# Fitting a nanobody to an acidic, partly oily site on a MerR family regulator

How does a protein grip a surface where carboxylates sit beside hydrophobic side chains? Covering the oily parts releases water, which is favorable, but covering an acid is costly unless the binder replaces its hydrogen bonds. That was the problem posed by a mostly helical site on our target, a MerR family transcriptional regulator from Pseudomonadota.

Here is the target sequence: MENGNRLPQLAICILEEQTQVTLADLCHACAVHAERIIELVDIGLLEPRGREPARWRFSGASLQRARRALRLQRDIGVDLAGAALALELLDEIESLRARLRALGGE

And here is the starting nanobody: QVQLQESGGGLVQAGGSLRLSCAASGNIESINGMGWYRQAPGKEREFVAGIGRYGTAYYADSVKGRFTISRDNAKNTVYLQMNSLKPEDTAVYYCAVARPLLGLFRGAADYWGQGTQVTVSS

In silico complex, binder last:
């Protein structure tokens, strides 16, 4: 059985889905203090594993969601809760549109 | 399933204070948002305040500066301290919980209390 480049690439994709980003990692990557990430967790935009901030683990998708919310707040001037709500609604719209495409619609 | 037990409502004169409590029990591990809605006669139920497990709090504009929401995670209890009460605060106050705090804002809390009457006389 040949385990060339396909297995490492598949493992990378799986690891990205399961990547365990810490609170400190998110703060560094987003250039924000912990309080901003904690707000995003409380409002539900980010859903880490773990009960306490010191033990939180985030996916790579969470990094992108945090960046989008923070950018929206900075560039458009909505508060962070408003940005999070807008992103949740946009995600729902994309999900509904994808379902319509699967049923033969546009 | 989640059970919500509200208390603390009553009659108070304008300018007075009341403190509402709501204890959550049952399968509450996934509940992160707790808060309060109110409904005056002839009006739609409206958001009052919400608080997340880690302390992020939000308030309706009409109550900012007068009401304070807090929670005791060990008791799974949310509190609403209502100061400087006005007659327009008269309503049935409902405890509401949601998986994320944002769920309270989308108007579809996962569980609702039975409500407690708050009446503010002039």
């Amino acid at each position: 059985m040949e385990n060339g480049n396909r297995l490492p690439q598949l493992a990378i994709c799986i690891l990205e889905e399961q990547t365990q980003v810490t609170l400190a990692d998110l703060c560094h990557a987003c250039a924000v203090h912990a309080e901003r990430i904690i707000e995003l967790v409380d409002i539900g935009l980010l859903e880490p594993r773990g009960r306490e901030p010191a033990r939180w683990r985030f996916s790579g998708a969470s990094l992108q969601r945090a960046r989008r919310a923070l950018r929206l707040q900075r560039d458009i001037g909505v508060d962070l809760a408003g940005a999070a709500l807008a992103l949740e609604l946009l995600d729902e719209i994309e999900s509904l549109r994808a379902r319509l495409r699967a049923l033969g619609g546009e | 399933q989640v059970q919500l037990q509200e208390s603390g409502g009553g009659l108070v004169q304008a300018g007075g204070s009341l403190r509402l409590s709501c204890a959550a029990s049952g399968n509450i591990e996934s509940i992160n948002g707790m808060g309060w809605y109110r409904q005056a006669p002839g009006k739609e139920r409206e958001f009052v305040a919400g608080i997340g497990r880690y302390g992020t709090a939000y308030y309706a504009d009409s109550v900012k500066g007068r009401f304070t929401i807090s929670r005791d995670n060990a008791k799974n209890t949310v509190y609403l301290q209502m100061n400087s009460l006005k007659p327009e605060d008269t309503a049935v106050y409902y405890c509401a919980v949601a998986r994320p705090l944002l769920g309270l804002f989308r108007g579809a809390a996962d569980y609702w209390g039975q409500g407690t009457q708050v009446t503010v006389s002039s």

All the structures and binding outcomes we will discuss were computed, not measured. Numbering runs sequentially along each chain, without an antibody scheme. Substitutions were always in the binder, and each design was built on the best so far, the current lead.

## G55H and T56K

The predicted outcome of G55H with T56K was a loss of binding, so the starting design stayed. Both CDR2 positions kept their backbone hydrogen bonds to target D42, but lysine lost threonine's side-chain bond and packing there. Adding positive charge near an acid apparently did not compensate, though either substitution could have been responsible.

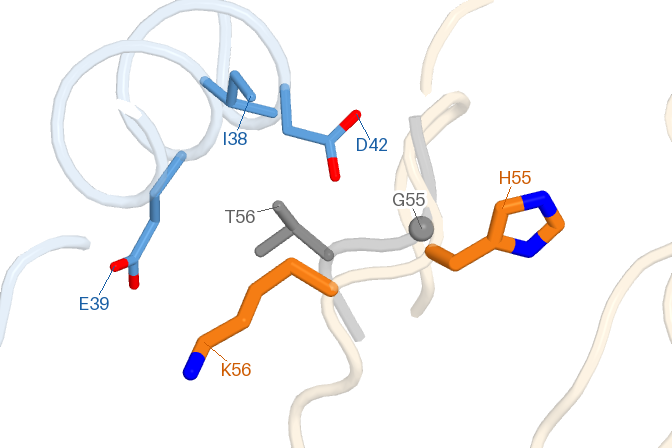
G55H and T56K beside target I38, E39 and D42, with old side chains gray, new ones orange and target residues blue. In every panel, a dashed line is a polar contact in that particular model; some don't hold up in repeat predictions, and the text doesn't count them.

## Y54A

When Y54A was introduced, we saw far looser predicted binding, and it was dropped. This CDR2 tyrosine had lain against target I38, V41, D42, R51, P53 and W56, and hydrogen-bonded to the R51 backbone. With alanine, no reliable pose emerged, plausibly because a methyl group covered too little of that surface.

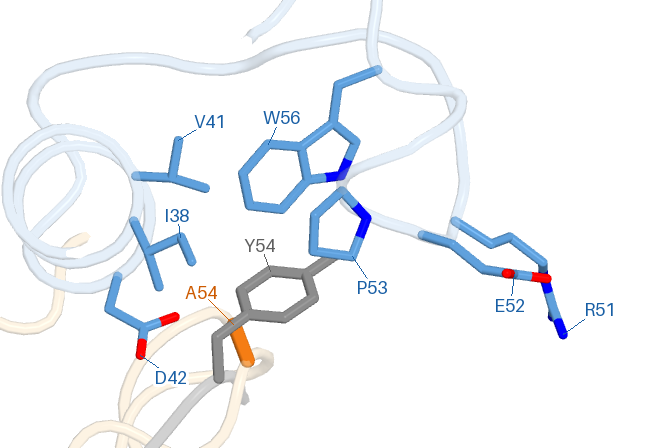
Y54A among target I38, V41, D42, R51, P53 and W56.

## Y58F and P100V

Together, Y58F and P100V made the binder a better predicted partner, and this became the current lead. In CDR2, F58 gave up a hydrogen bond to target E39 and touched L80 as well as I43 and A81, a nonpolar patch that should suit phenylalanine. In CDR3, V100 settled against target G44, which proline had only grazed, and binder R99 gained a salt bridge to target E47. We cannot divide the credit.

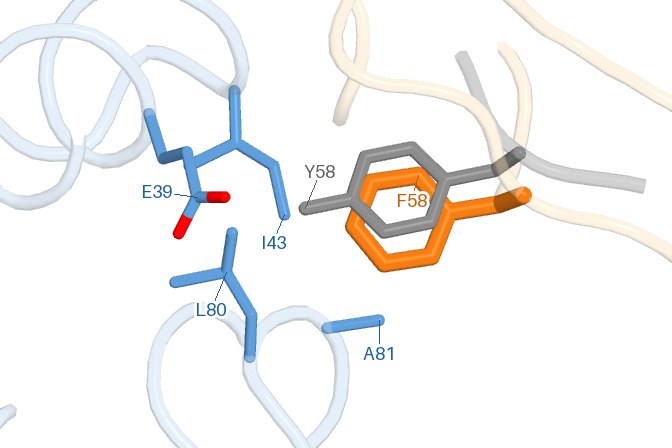
Y58F beside target E39, I43, L80 and A81.

## G55S and V100I

Carrying G55S and V100I, the binder was expected to attach about as firmly as before, and neither was kept. Serine preserved the backbone bond to target D42, and isoleucine rested on target G44 just as valine had. The extra atoms found no new partners.

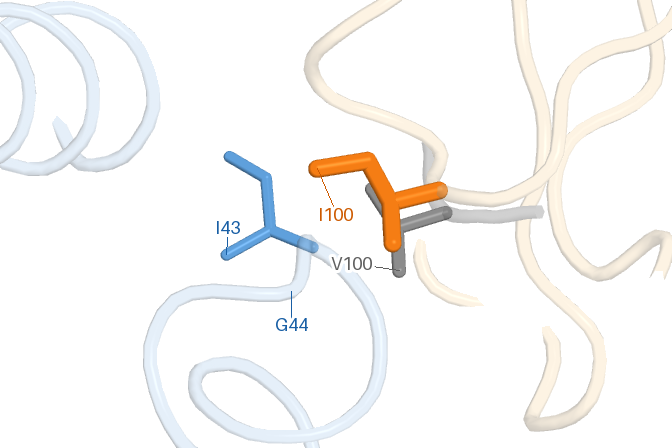
V100I next to target I43 and G44.

## G52E, L102Y and F105L

The computed outcome of G52E, L102Y and F105L was a large loss of binding, leaving the current lead in place. Binder G52 had brushed target D42, while in CDR3, L102 had met target A84, L85 and E88, and F105 target I43 and A81. The variant could not be placed with confidence, so repulsion from glutamate and crowding by tyrosine are only possibilities.

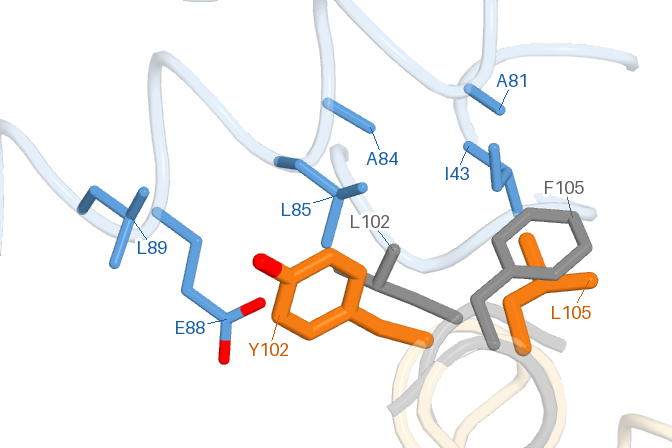
L102Y and F105L laid onto the earlier design's pose, near target I43, A81, A84, L85 and E88.

## Y54K, F58V and R99N

With Y54K, F58V and R99N, we saw roughly steady predicted binding, and the current lead stood. Lysine kept only target I38 and D42 from tyrosine's footprint, valine reached only target A81, and asparagine lost the bridge to target E47. The contacts do not explain why so much could be shed so cheaply.

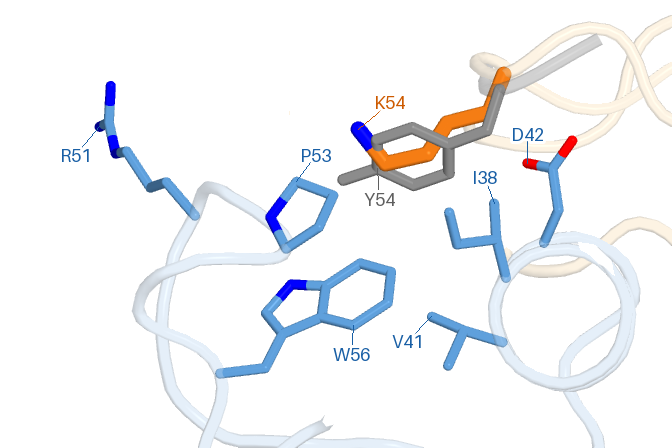
Y54K among target I38, V41, D42, R51, P53 and W56.

## V100I and L101R

V100I and L101R made the nanobody bind worse in the model, and both were discarded. Arginine traded leucine's packing against target I43 for contact with D42, G44 and the V41 backbone. Binder I100 lost steady contact, and binder R99 lost its salt bridge. Since V100I had been tolerated alongside G55S, arginine was the likelier cause.

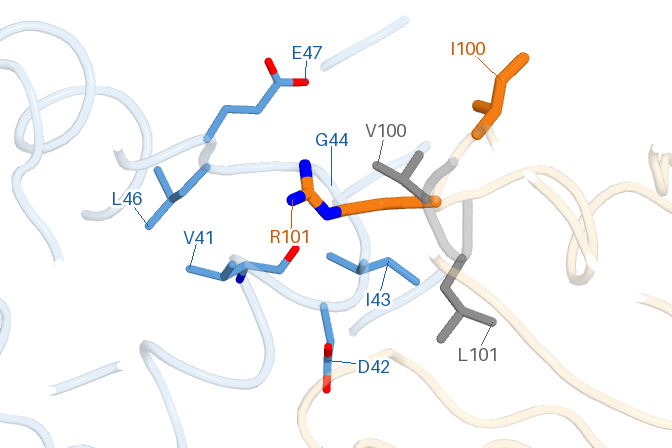
L101R and V100I near target V41, D42, I43, G44 and E47.

## F105L

Carrying F105L alone, the binder was predicted to attach more firmly, and it became the current lead. Leucine stayed against target I43 but eased away from A81. Elsewhere, binder L101 gained packing against target D42, while binder R53 approached the like-charged target R51. Perhaps the smaller side chain let CDR3 settle better.

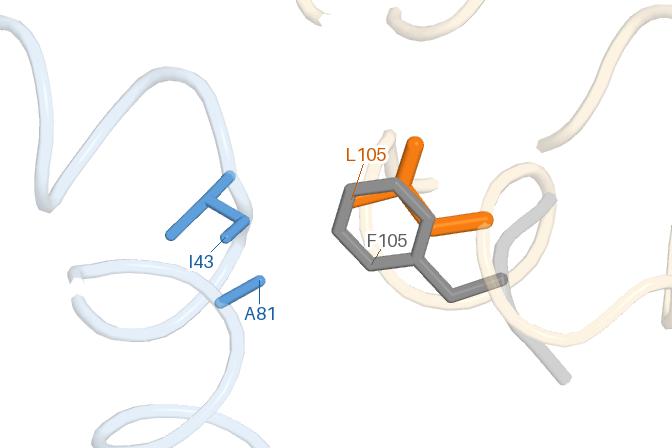
F105L beside target I43 and A81.

## G33A, L102S and D110E

The outcome of G33A, L102S and D110E was a predicted gain in binding, and all were carried forward. Serine gave up leucine's contact with target A84 but added hydrogen bonds to target E88 and the I43 backbone. Next door, binder L101 gained a backbone bond to target D42. A small hydroxyl seemed to suit this polar edge, although binder positions 33 and 110, neither in steady contact, may have helped indirectly.

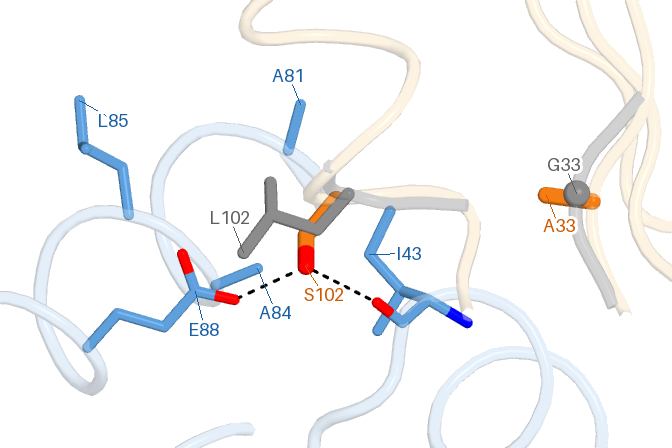
L102S and G33A, shown with target I43, A84, L85 and E88.

## T56I and S102L

When T56I and S102L went in, we saw looser modeled binding, so neither stayed. Leucine touched target A84 and L85 but sacrificed serine's side-chain hydrogen bonds. Isoleucine likewise kept threonine's packing without its hydroxyl bond to target D42. Hydrocarbon seemed a poor exchange for hydroxyls beside these acids.

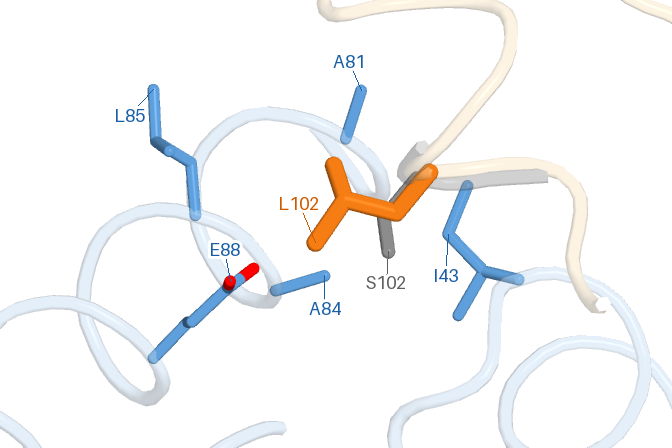
S102L near target I43, A84, L85 and E88.

## T56H

T56H made predicted binding far worse, and threonine was retained. Histidine still lay against target E39 and D42 and kept the backbone bond, but the side-chain bond to D42 vanished, as did binder V100's contact with target I43. This single substitution suggested that threonine's compact shape and hydroxyl fitted where a ring could not.

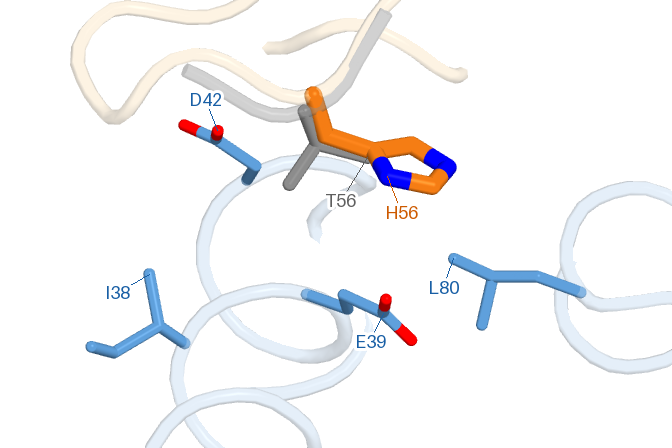
T56H beside target I38, E39, D42 and L80.

## T56I and L105Y

Carrying T56I and L105Y, the binder was expected to attach far less firmly, and the current lead held. Tyrosine pressed against target I43 and A81, which leucine by then only skimmed. However, isoleucine again lacked the side-chain bond to target D42, and binder L101 lost its backbone bond there. Added packing apparently could not cover those losses.

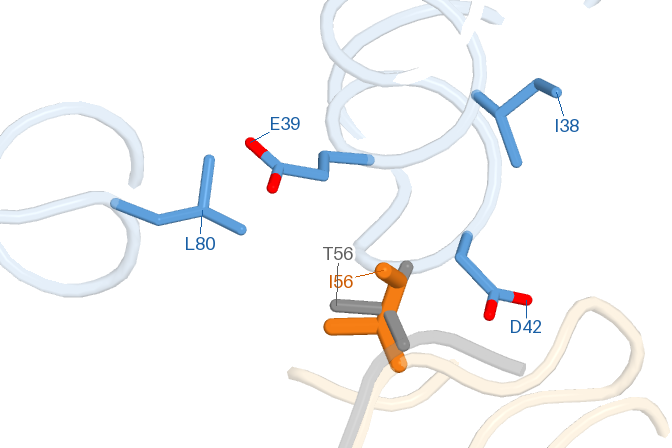
T56I beside target I38, E39, D42 and L80.

## G52Y, R53Y and R99K

The predicted outcome of G52Y, R53Y and R99K was a large loss of binding, and none was kept. Binder Y52 reached target D42 and I43, and Y53 replaced a like-charge encounter with a hydrogen bond and packing at target R51. Yet lysine failed to keep the bridge to target E47, and binder L101 lost its hold on target D42. Bulk in CDR2 may have displaced CDR3.

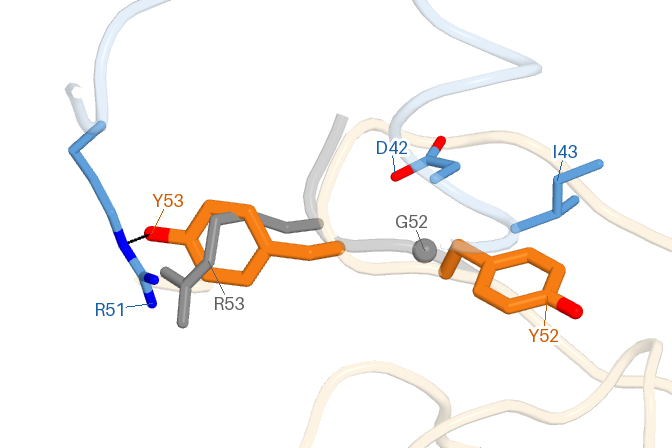
R53Y and G52Y near target D42, I43 and R51.

## V100L, S102A and R106M

On introducing V100L, S102A and R106M, we saw much looser computed binding, and the design was set aside. Target E88 lost both its hydrogen bond from S102 and its salt bridge from R106 in CDR3, while binder L100 kept target G44 but not I43. Leaving that acid unpartnered was a plausible cause, though not an isolated one.

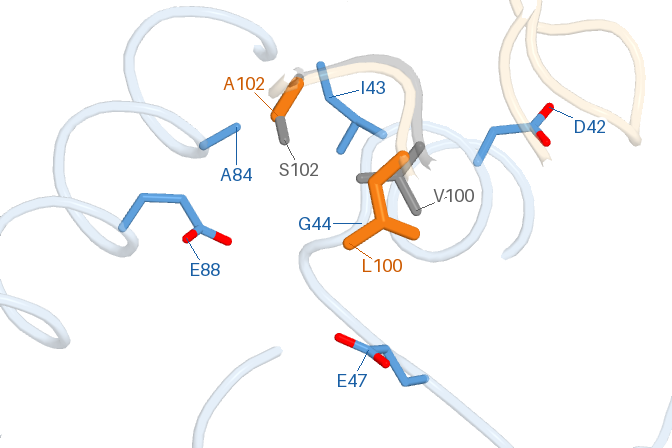
S102A and V100L with target I43, G44, A84 and E88.

## Y54F, R99Y and S102R

Y54F, R99Y and S102R made the nanobody a worse predicted binder, so the current lead remained. Phenylalanine kept most of tyrosine's packing but lost target R51, and binder Y99 made no bridge to target E47. Binder R102 dropped serine's bond to target E88 and sat near the positively charged target R65. Any of these changes could have hurt.

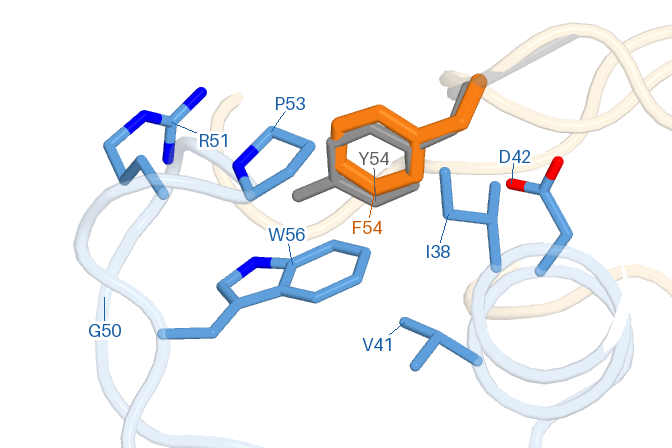
Y54F among target I38, V41, D42, R51, P53 and W56.

## G55A and T56N

Carrying G55A and T56N, the binder was predicted to attach much less firmly, and both were rejected. The backbone bonds to target D42 survived, and asparagine even supplied a side-chain bond, so the local contacts do not explain the drop. Elsewhere, binder Y54 lost packing with target R51, and binder V100 with target I43, hinting at a shifted fit.

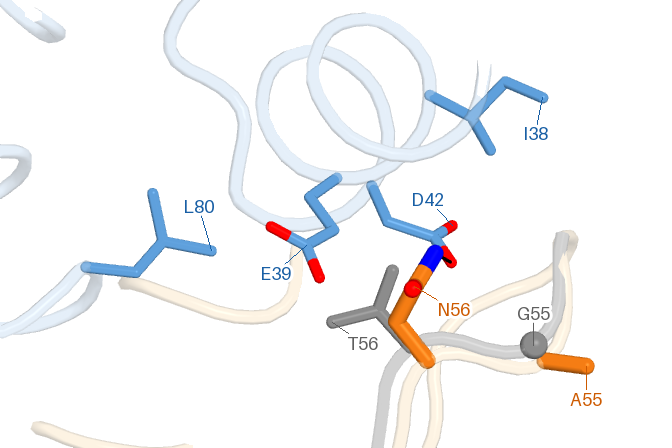
T56N and G55A beside target I38, E39, D42 and L80.

## What this target wants from a binder

The best design overall carried G33A, Y58F, P100V, L102S, F105L and D110E. Its predicted binding was far better than the starting design's, and its interface was modeled with confidence.

Here is its sequence: QVQLQESGGGLVQAGGSLRLSCAASGNIESINAMGWYRQAPGKEREFVAGIGRYGTAFYADSVKGRFTISRDNAKNTVYLQMNSLKPEDTAVYYCAVARVLSGLLRGAAEYWGQGTQVTVSS

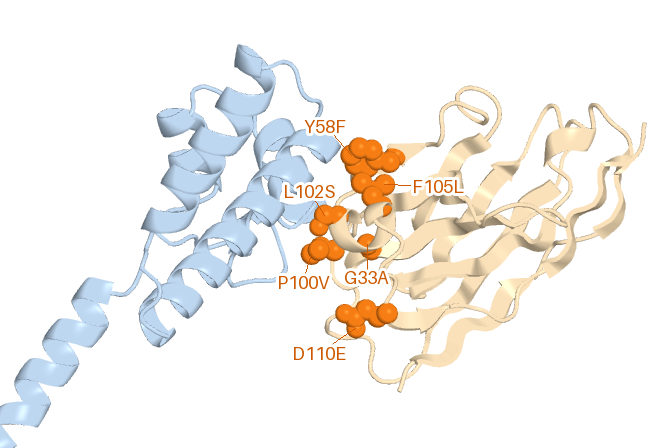
The whole final complex, with the target pale blue, the binder pale orange and side chains that differ from the start as orange spheres.

So what should we take home? The predictions favor a binder that surrounds target D42 with backbone hydrogen bonds, from positions 53 to 56 and from L101, and adds threonine's hydroxyl at 56. Every design replacing that threonine fared worse, even one that kept a side-chain bond. They also favor tyrosine at binder position 54, spread over the surface between target I38 and W56. Alanine there was very costly, although lysine was tolerated in one combination.

Around target I43, the predictions lean toward nonpolar packing from binder F58, V100 and L101, with leucine preferred to phenylalanine at 105. For the other acids, they favor polar partners: binder R99 for target E47, though one design lost it without net cost, and binder S102 and R106 for target E88.

They argue against stripping those partners from target E88, against bulk at binder position 52, and against arginine at 101 or 102, although these warnings all rest on combined substitutions. On this acidic surface, the placement of a polar group seemed to matter more than added positive charge.